The target was a DUF1652 domain-containing protein from Pseudomonas.

Target sequence: MRNRVERMSLCSYVQAFFPMNFDVTLDRSDVNPDHRVLTVRDAVTHNTAVYEGPLLAIIDICSMGDIAARMCSQLAEQATGPRKSHLEMRQRA

Starting nanobody, numbered in sequence from its first residue: QVQLVETGGGLVQAGGSLRLSCAASGRPLSRYTVAWFRQAPGTEREFVALINLAGDTNYADSVKGRFVISRDNDKNMAYLQMNSLKSEDTAIYYCGAYYSLTPSLSTSAKYYAYWGQGTQVTVSS

Structure prediction before any mutation:
């Protein structure tokens, strides 16, 4: 039997995948109605990462976990400076 | 911490053309969605055009068929070619960017974490 009081809102559910000091927003895509736009901003560095994809990928706990891990990794990478960025560009040539 | 600098603004007659450039430093622009926005006095910033990391583009209806956004990843530059200019195109033009895990075509200014200082475009009739 479902308990309505225990169900999280979609926004609260998504927020739980990120540190509490990250600003997390979830919008409908203005281009594809089946897509959502997830924006995460580190309140300390002000760096931002964005994910756009199908709502189903966000609802699924495993794929949302992967999305969150990738976004957090990118935000950490943005904070470390350009030296790593130059090396990564050359490696991927 | 990508930094953006716009150049190429100026005065041009209606019907004329102008090319804006956006030079990026600090991070490779190829990993970012890059866009042009514009702002006339007393208005909010208005989306003009974007190019995402996959090379897909999106344009405001008011500029479709007249403006072309492009990117040169080797030079870390983005461009806005503006043709058939009209007096209503007069504005400060801003280059903006955000990192996206996936190609996005979303146009809202709130996604753009990094902005240049802007360049004035004035179209005389």
């Amino acid at each position: 039997m479902r308990n309505r009081v225990e169900r999280m809102s979609l926004c609260s559910y998504v927020q739980a995948f990120f540190p509490m000091n990250f600003d997390v927003t979830l919008d409908r895509s203005d281009v594809n109605p089946d897509h959502r736009v997830l924006t995460v901003r580190d309140a300390v560095t002000h760096n931002t990462a964005v994910y756009e994809g199908p709502l189903l990928a966000i609802i699924d706990i495993c794929s949302m976990g992967d999305i969150a891990a990738r976004m957090c990794s990118q935000l950490a990478e943005q904070a470390t400076g350009p030296r790593k960025s130059h090396l990564e560009m050359r490696q991927r040539a | 911490q990508v930094q953006l600098v716009e150049t190429g603004g100026g005065l041009v007659q209606a019907g004329g053309s102008l090319r804006l450039s956006c030079a990026a430093s600090g991070r490779p622009l190829s990993r970012y969605t890059v866009a042009w926005f514009r702002q006339a006095p007393g208005t909010e910033r208005e989306f003009v055009a974007l190019i995402n990391l996959a090379g897909d583009t999106n344009y405001a209806d008011s500029v479709k068929g007249r403006f072309v956004i492009s990117r040169d990843n080797d030079k870390n530059m983005a461009y806005l070619q503006m043709n058939s200019l009209k007096s209503e195109d007069t504005a400060i033009y801003y280059c903006g960017a955000y990192y996206s895990l996936t190609p996005s075509l979303s146009t809202s200014a709130k996604y753009y974490a990094y902005w240049g200082q802007g360049t004035q475009v004035t179209v005389s009739s």

Every judgement about binding below was inferred from predicted structures; nothing was measured.

The first variant carried one swap in the nanobody's CDR3 loop, S104->H. It was expected to reduce affinity, so the starting design remained the baseline. In the baseline, the binder's S104 hydrogen-bonded to the target's E52 and packed against it. The model could not place H104 with confidence, so the fate of those contacts is unclear. A likely reason for the drop is size: histidine is much bulkier than serine, and the spot beside E52 may suit a small side chain.

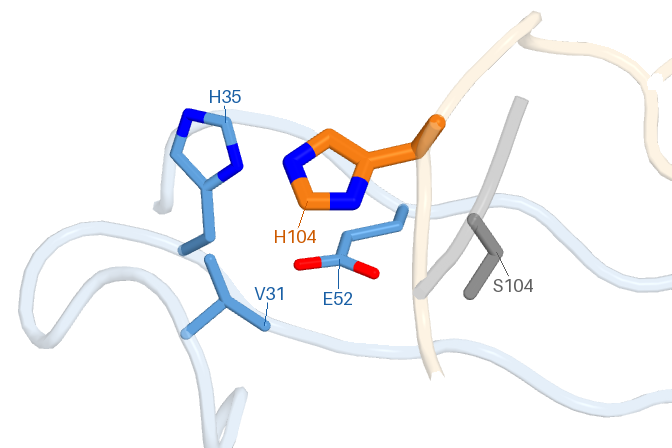
S104->H in close-up, with the old side chain in gray, the new one in orange and target residues V31, H35 and E52 in blue. The close-ups each come from a single predicted structure, whose polar contacts are dashed; some don't hold up in repeat predictions, and the text doesn't count them.

Next came two neighboring CDR3 swaps, Y99->F + S100->T. Predicted affinity fell, and the baseline was kept. F99 held everything Y99 had: packing on the target's A49 and Q74, and a backbone-to-backbone hydrogen bond with V50. T100 even gained contacts, packing on V50 and hydrogen-bonding to its backbone through the side chain, where S100 had made only slight contact. The contacts therefore don't explain the drop, and the pair leaves open which swap caused it.

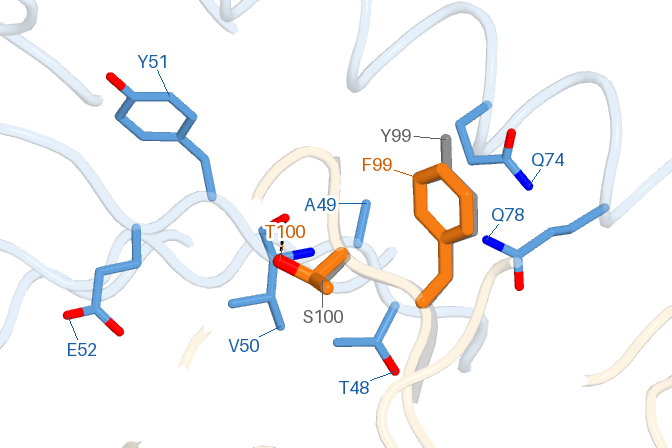
Y99->F and S100->T in close-up, near target residues T48, A49, V50, Y51, E52, Q74 and Q78.

The third variant combined a CDR2 swap with one late in CDR3: N52->D + Y111->F. It ranked lower in predicted affinity than the baseline, which stood. Residue 52 had no steady contact with the target before or after. Y111 had hydrogen-bonded to the target's D27 and packed on V37; F111 still packed on both residues but lost the hydrogen bond. Phenylalanine has no hydroxyl, which may account for some of the drop, though N52->D was not tested alone. Elsewhere, the binder's Y114 gained a hydrogen bond to the backbone of T48.

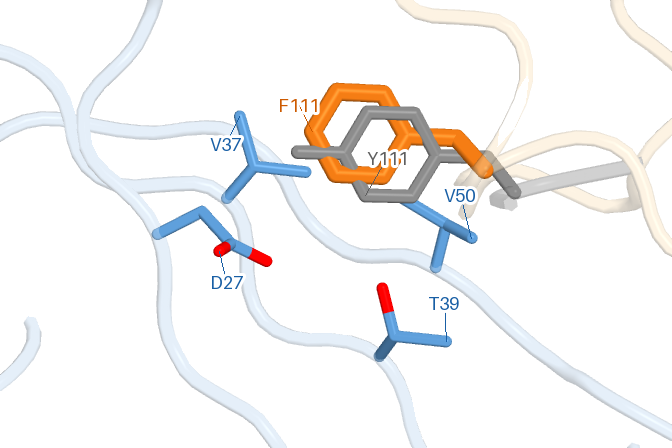
Y111->F in close-up, near target residues D27, V37, T39 and V50.

D56->S, a single swap in CDR2, followed. The predicted effect was close to neutral, and the variant was not carried forward. Neither D56 nor S56 had a steady contact with the target, which fits such a small change. Two hydrogen bonds did appear in CDR3, from S106 to the target's D30 and from Y114 to the backbone of T48, but they brought no clear predicted gain.

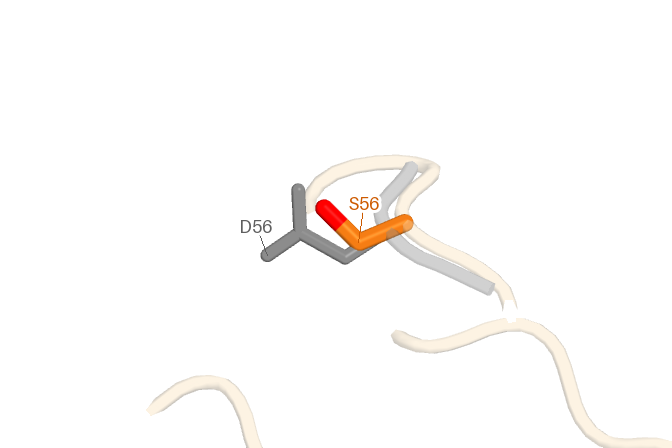
D56->S in close-up, where no target residue lies close enough to be drawn.

The fifth variant changed CDR1, with R27->V. Its predicted affinity was about level with the baseline's, and the baseline stayed in place. The side chain of R27 had hydrogen-bonded to the backbone of the target's G81, and V27 made no steady contact at all. Meanwhile the binder's L101 picked up packing on I67. That new nonpolar contact may have offset the lost hydrogen bond; either way, R27 did not look essential.

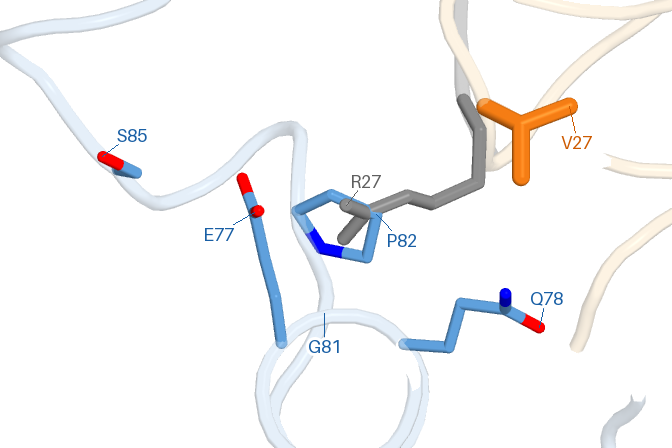
R27->V in close-up, near target residues E77, Q78, G81, P82 and S85.

Two adjacent CDR3 residues then changed together, S104->Y + L105->W. Predicted affinity dropped sharply, and the baseline was unchanged. S104 had bonded to and packed on the target's E52, while L105 had packed on V31. Neither replacement could be placed with confidence. Both are large aromatic residues, so crowding is a plausible cause. It would agree with the lower rank of the bulkier H104, but the pair doesn't show how much each swap contributed.

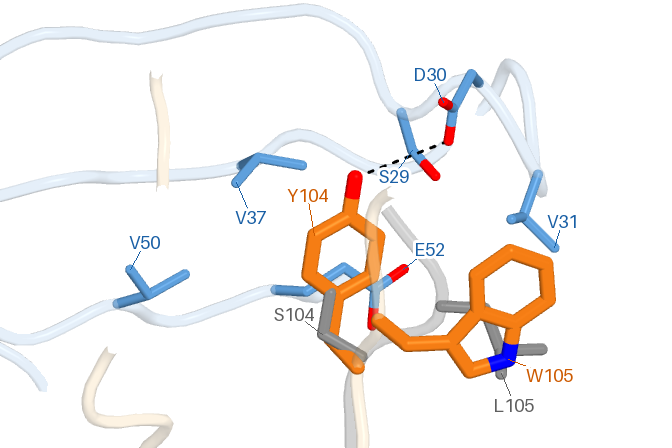
S104->Y and L105->W in close-up, near target residues S29, D30, V31, V37, V50 and E52.

The seventh variant paired S100->Y + L101->Q, again in CDR3. It ranked far below the baseline, which was retained. S100 had made only slight contact with the target's V50. L101 did much more: it shared a backbone-to-backbone hydrogen bond with V50 and packed on Y51 and R70. The model was unsure where either new side chain went. Glutamine is polar where leucine is nonpolar, which may have weakened the packing, although Y100 could also have contributed.

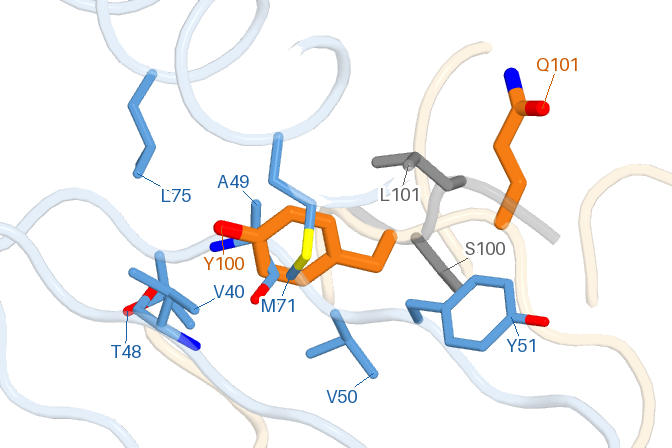
S100->Y and L101->Q laid onto the earlier design's pose, near target residues V40, T48, A49, V50, Y51, M71 and L75.

Y98->E was a single swap at the start of the CDR3 contact region. A large loss of affinity was predicted, and the baseline remained. Y98 had packed on the target's V50, and E98 had no confidently predicted position. Glutamate is shorter than tyrosine and negatively charged, so it probably covers the nonpolar V50 less well.

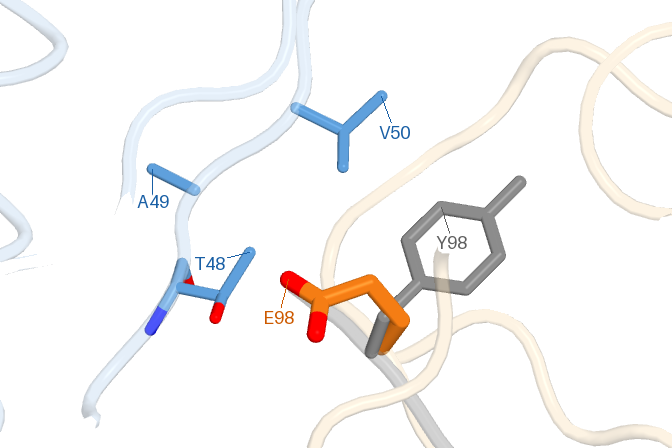
Y98->E laid onto the earlier design's pose, near target residues T48, A49 and V50.

Another CDR3 pair was L101->Y + Y114->S. The predicted effect was negative, and the baseline did not move. L101 had its backbone pairing with the target's V50 and its packing on Y51 and R70; Y114 had hydrogen-bonded to N47 and Q78. Neither new residue was placed with confidence. Tyrosine is larger than leucine and may fit poorly at 101, but the loss of Y114 could equally be to blame.

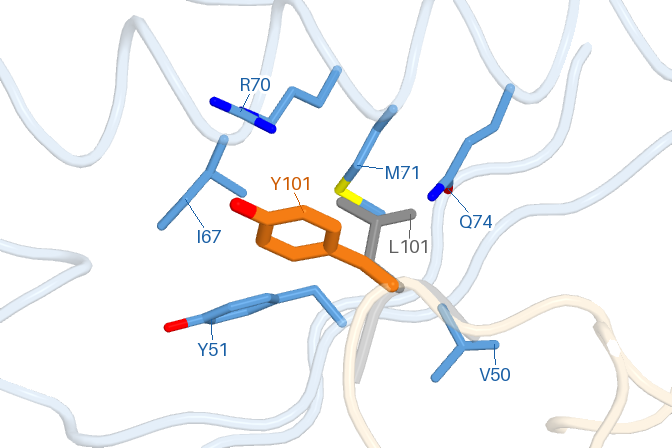
L101->Y in close-up, near target residues V50, Y51, I67, R70, M71 and Q74.

The tenth variant joined Y99->L + S108->R, both in CDR3. Predicted affinity rose, and this design became the new baseline. L99 kept the backbone pairing with the target's V50 and the packing on A49 and Q74, and added Q78. S108 had made no steady contact, whereas R108 came lightly up against D27, R28 and D30. Arginine's positive charge may be welcome near the acidic D27 and D30, though neither swap was tested alone. Around them, the binder's Y32 gained a hydrogen bond to Q78, the backbone of S100 one to Q74, and S106 one to D30, while Y114 lost its bond to N47.

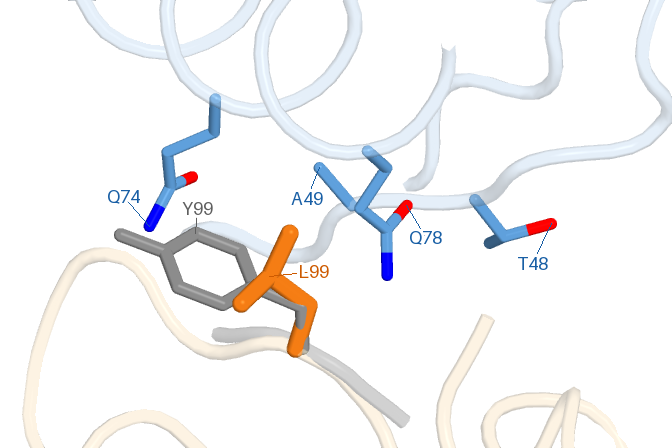
Y99->L in close-up, near target residues T48, A49, Q74 and Q78.

On that new baseline, Y98->L + Y111->F were introduced together. The variant was expected to bind much more weakly, and it was set aside. Y98 had packed on the target's V50; Y111 had hydrogen-bonded to D27 and packed on D27 and V37. Neither replacement had a confident position. Leucine reaches less far than tyrosine, which may have left V50 less covered, but the swap at 111 came with it and the two can't be separated.

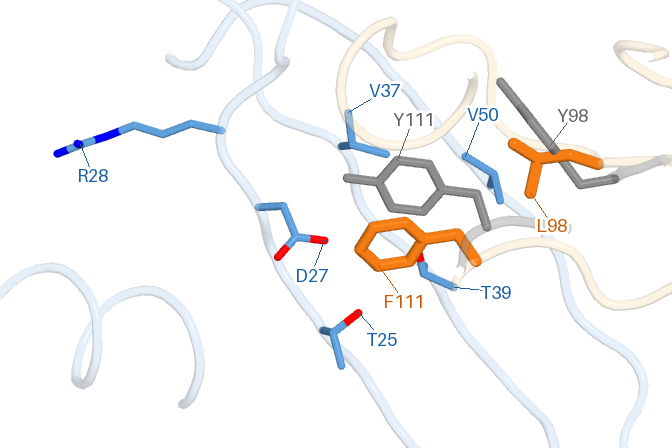
Y98->L and Y111->F laid onto the earlier design's pose, near target residues T25, D27, R28, V37, T39 and V50.

L53->I was a lone swap in CDR2. It ranked higher in predicted affinity and became the baseline. Neither L53 nor I53 had a steady contact with the target, and no other contact changed with the swap. Leucine and isoleucine are both nonpolar and have the same number of atoms, so the contacts give no explanation for the rise.

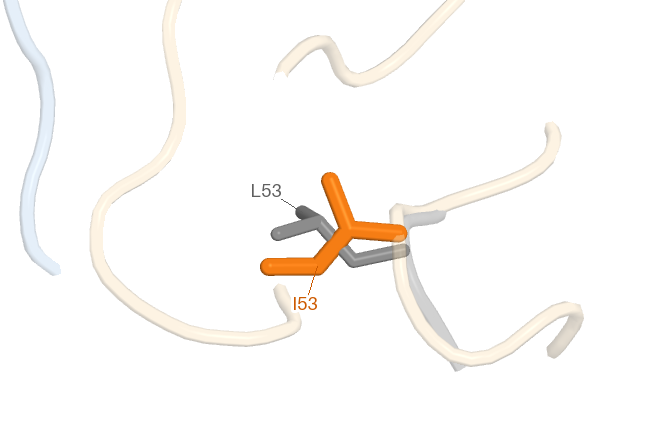
L53->I in close-up, where no target residue lies close enough to be drawn.

The following variant brought in Y98->R + Y114->L, at opposite ends of the CDR3 contact region. It was expected to enhance affinity, and it took over as the baseline. R98 still packed on the target's V50, as Y98 had; arginine's long side chain may be what allows this. Y114 had hydrogen-bonded to Q78 and to the backbone of T48, and L114 made no steady contact. S106 gained a hydrogen bond to S29, but R108 lost one to the backbone of R28 and Y111 lost its bond to D27. The contact changes alone don't account for the rise, and the pair doesn't show which swap drove it.

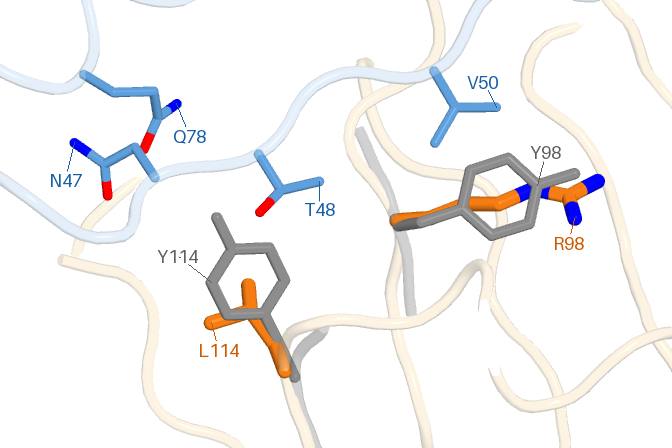
Y98->R and Y114->L in close-up, near target residues N47, T48, V50 and Q78.

T102->I tested the middle of CDR3 by itself. Predicted affinity fell steeply, and the baseline was kept. The side chain of T102 had hydrogen-bonded to the backbone of the target's E52, and the residue also packed on Y51. I102 had no confident position. Isoleucine has no hydroxyl, so it can't replace that hydrogen bond, the likeliest reason for the drop.

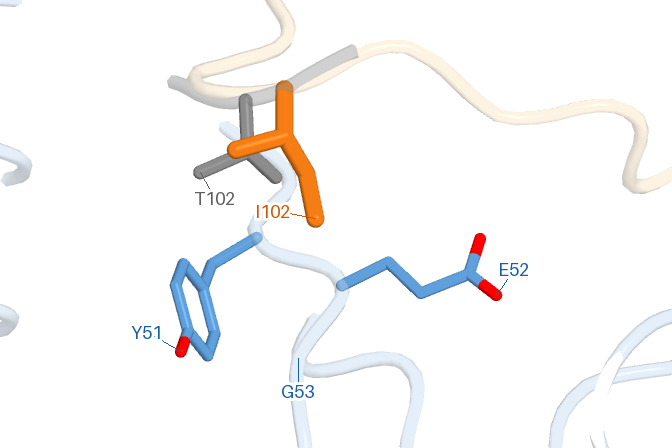
T102->I in close-up, near target residues Y51, E52 and G53.

S100->G + K110->R came next, both in CDR3. The variant ranked far lower, leaving the baseline as it was. Yet the listed contacts survived: G100 kept the backbone hydrogen bond to the target's Q74, which needs no side chain, and R110 kept the salt bridge with D27. Nothing in these contacts explains so large a loss, and either swap could be responsible.

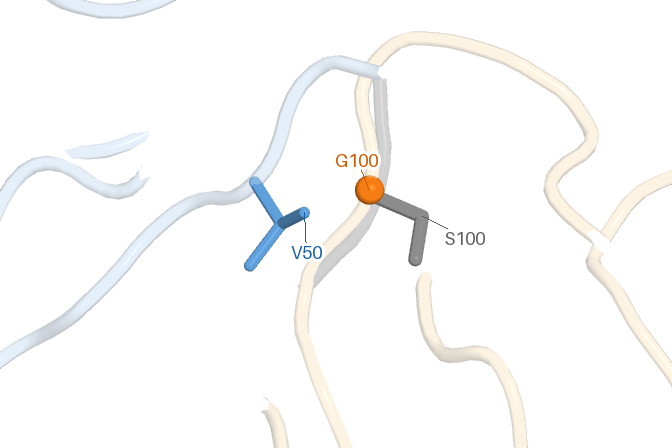
S100->G in close-up, near target residue V50.

L101->E returned to the center of CDR3 as a single swap. A large drop in affinity was predicted, and the baseline held. By now L101 packed on the target's Y51, I67, R70 and Q74, besides its backbone pairing with V50. E101 kept the pairing and the packing on Y51 and R70, and gained a salt bridge with R70, but lost I67 and Q74. The new salt bridge evidently did not compensate in the prediction, perhaps because a charged side chain is a poor match for nonpolar I67.

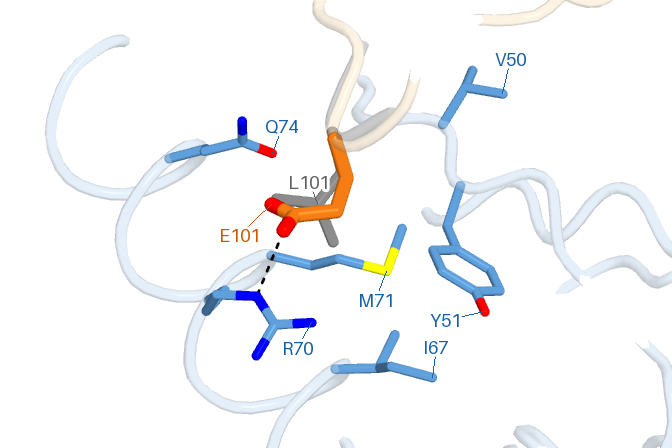
L101->E in close-up, near target residues V50, Y51, I67, R70, M71 and Q74.

The best design overall was therefore the one carrying L53->I, Y98->R, Y99->L, S108->R and Y114->L, with a predicted affinity far above the starting design's.

Final nanobody: QVQLVETGGGLVQAGGSLRLSCAASGRPLSRYTVAWFRQAPGTEREFVALINIAGDTNYADSVKGRFVISRDNDKNMAYLQMNSLKSEDTAIYYCGARLSLTPSLSTRAKYYALWGQGTQVTVSS

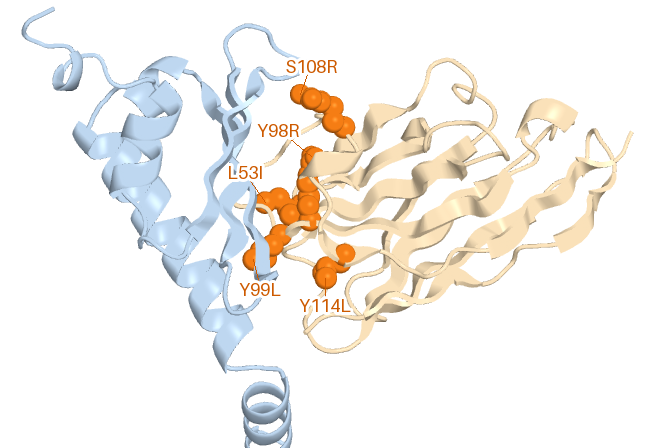
The whole final complex, with the target in pale blue, the binder in pale orange and the side chains that differ from the start as orange spheres.

What this target wants, as far as the predictions go, is a CDR3 that lies along its V50 to E52 strand. Position 101 is central and favors leucine: glutamate alone ranked far lower, and glutamine and tyrosine did too, though each came with a partner. Position 102 favors threonine, whose side chain bonds to the backbone of E52. Position 104 favors a small serine beside E52, and bulky replacements are best avoided.

Position 98 seems to need a long side chain over V50. Arginine served in the best design, while glutamate is one to avoid. Leucine at 99 looks favorable, with the doubt that it arrived alongside R108. Near the acidic D27 and D30, positive charge at 108 and 110 fits the final model, where both residues form salt bridges with D27. Lysine is the safer choice at 110, since arginine ranked far lower in a pair. Serine at 100 and tyrosine at 111 are also worth keeping, although their replacements were only ever tested with partners.

Other positions leave more freedom. R27 and D56 could change with little predicted effect, and Y114's hydrogen bonds were absent from the best design. Isoleucine at 53 was favored without touching the target, a reminder that contacts don't explain every prediction.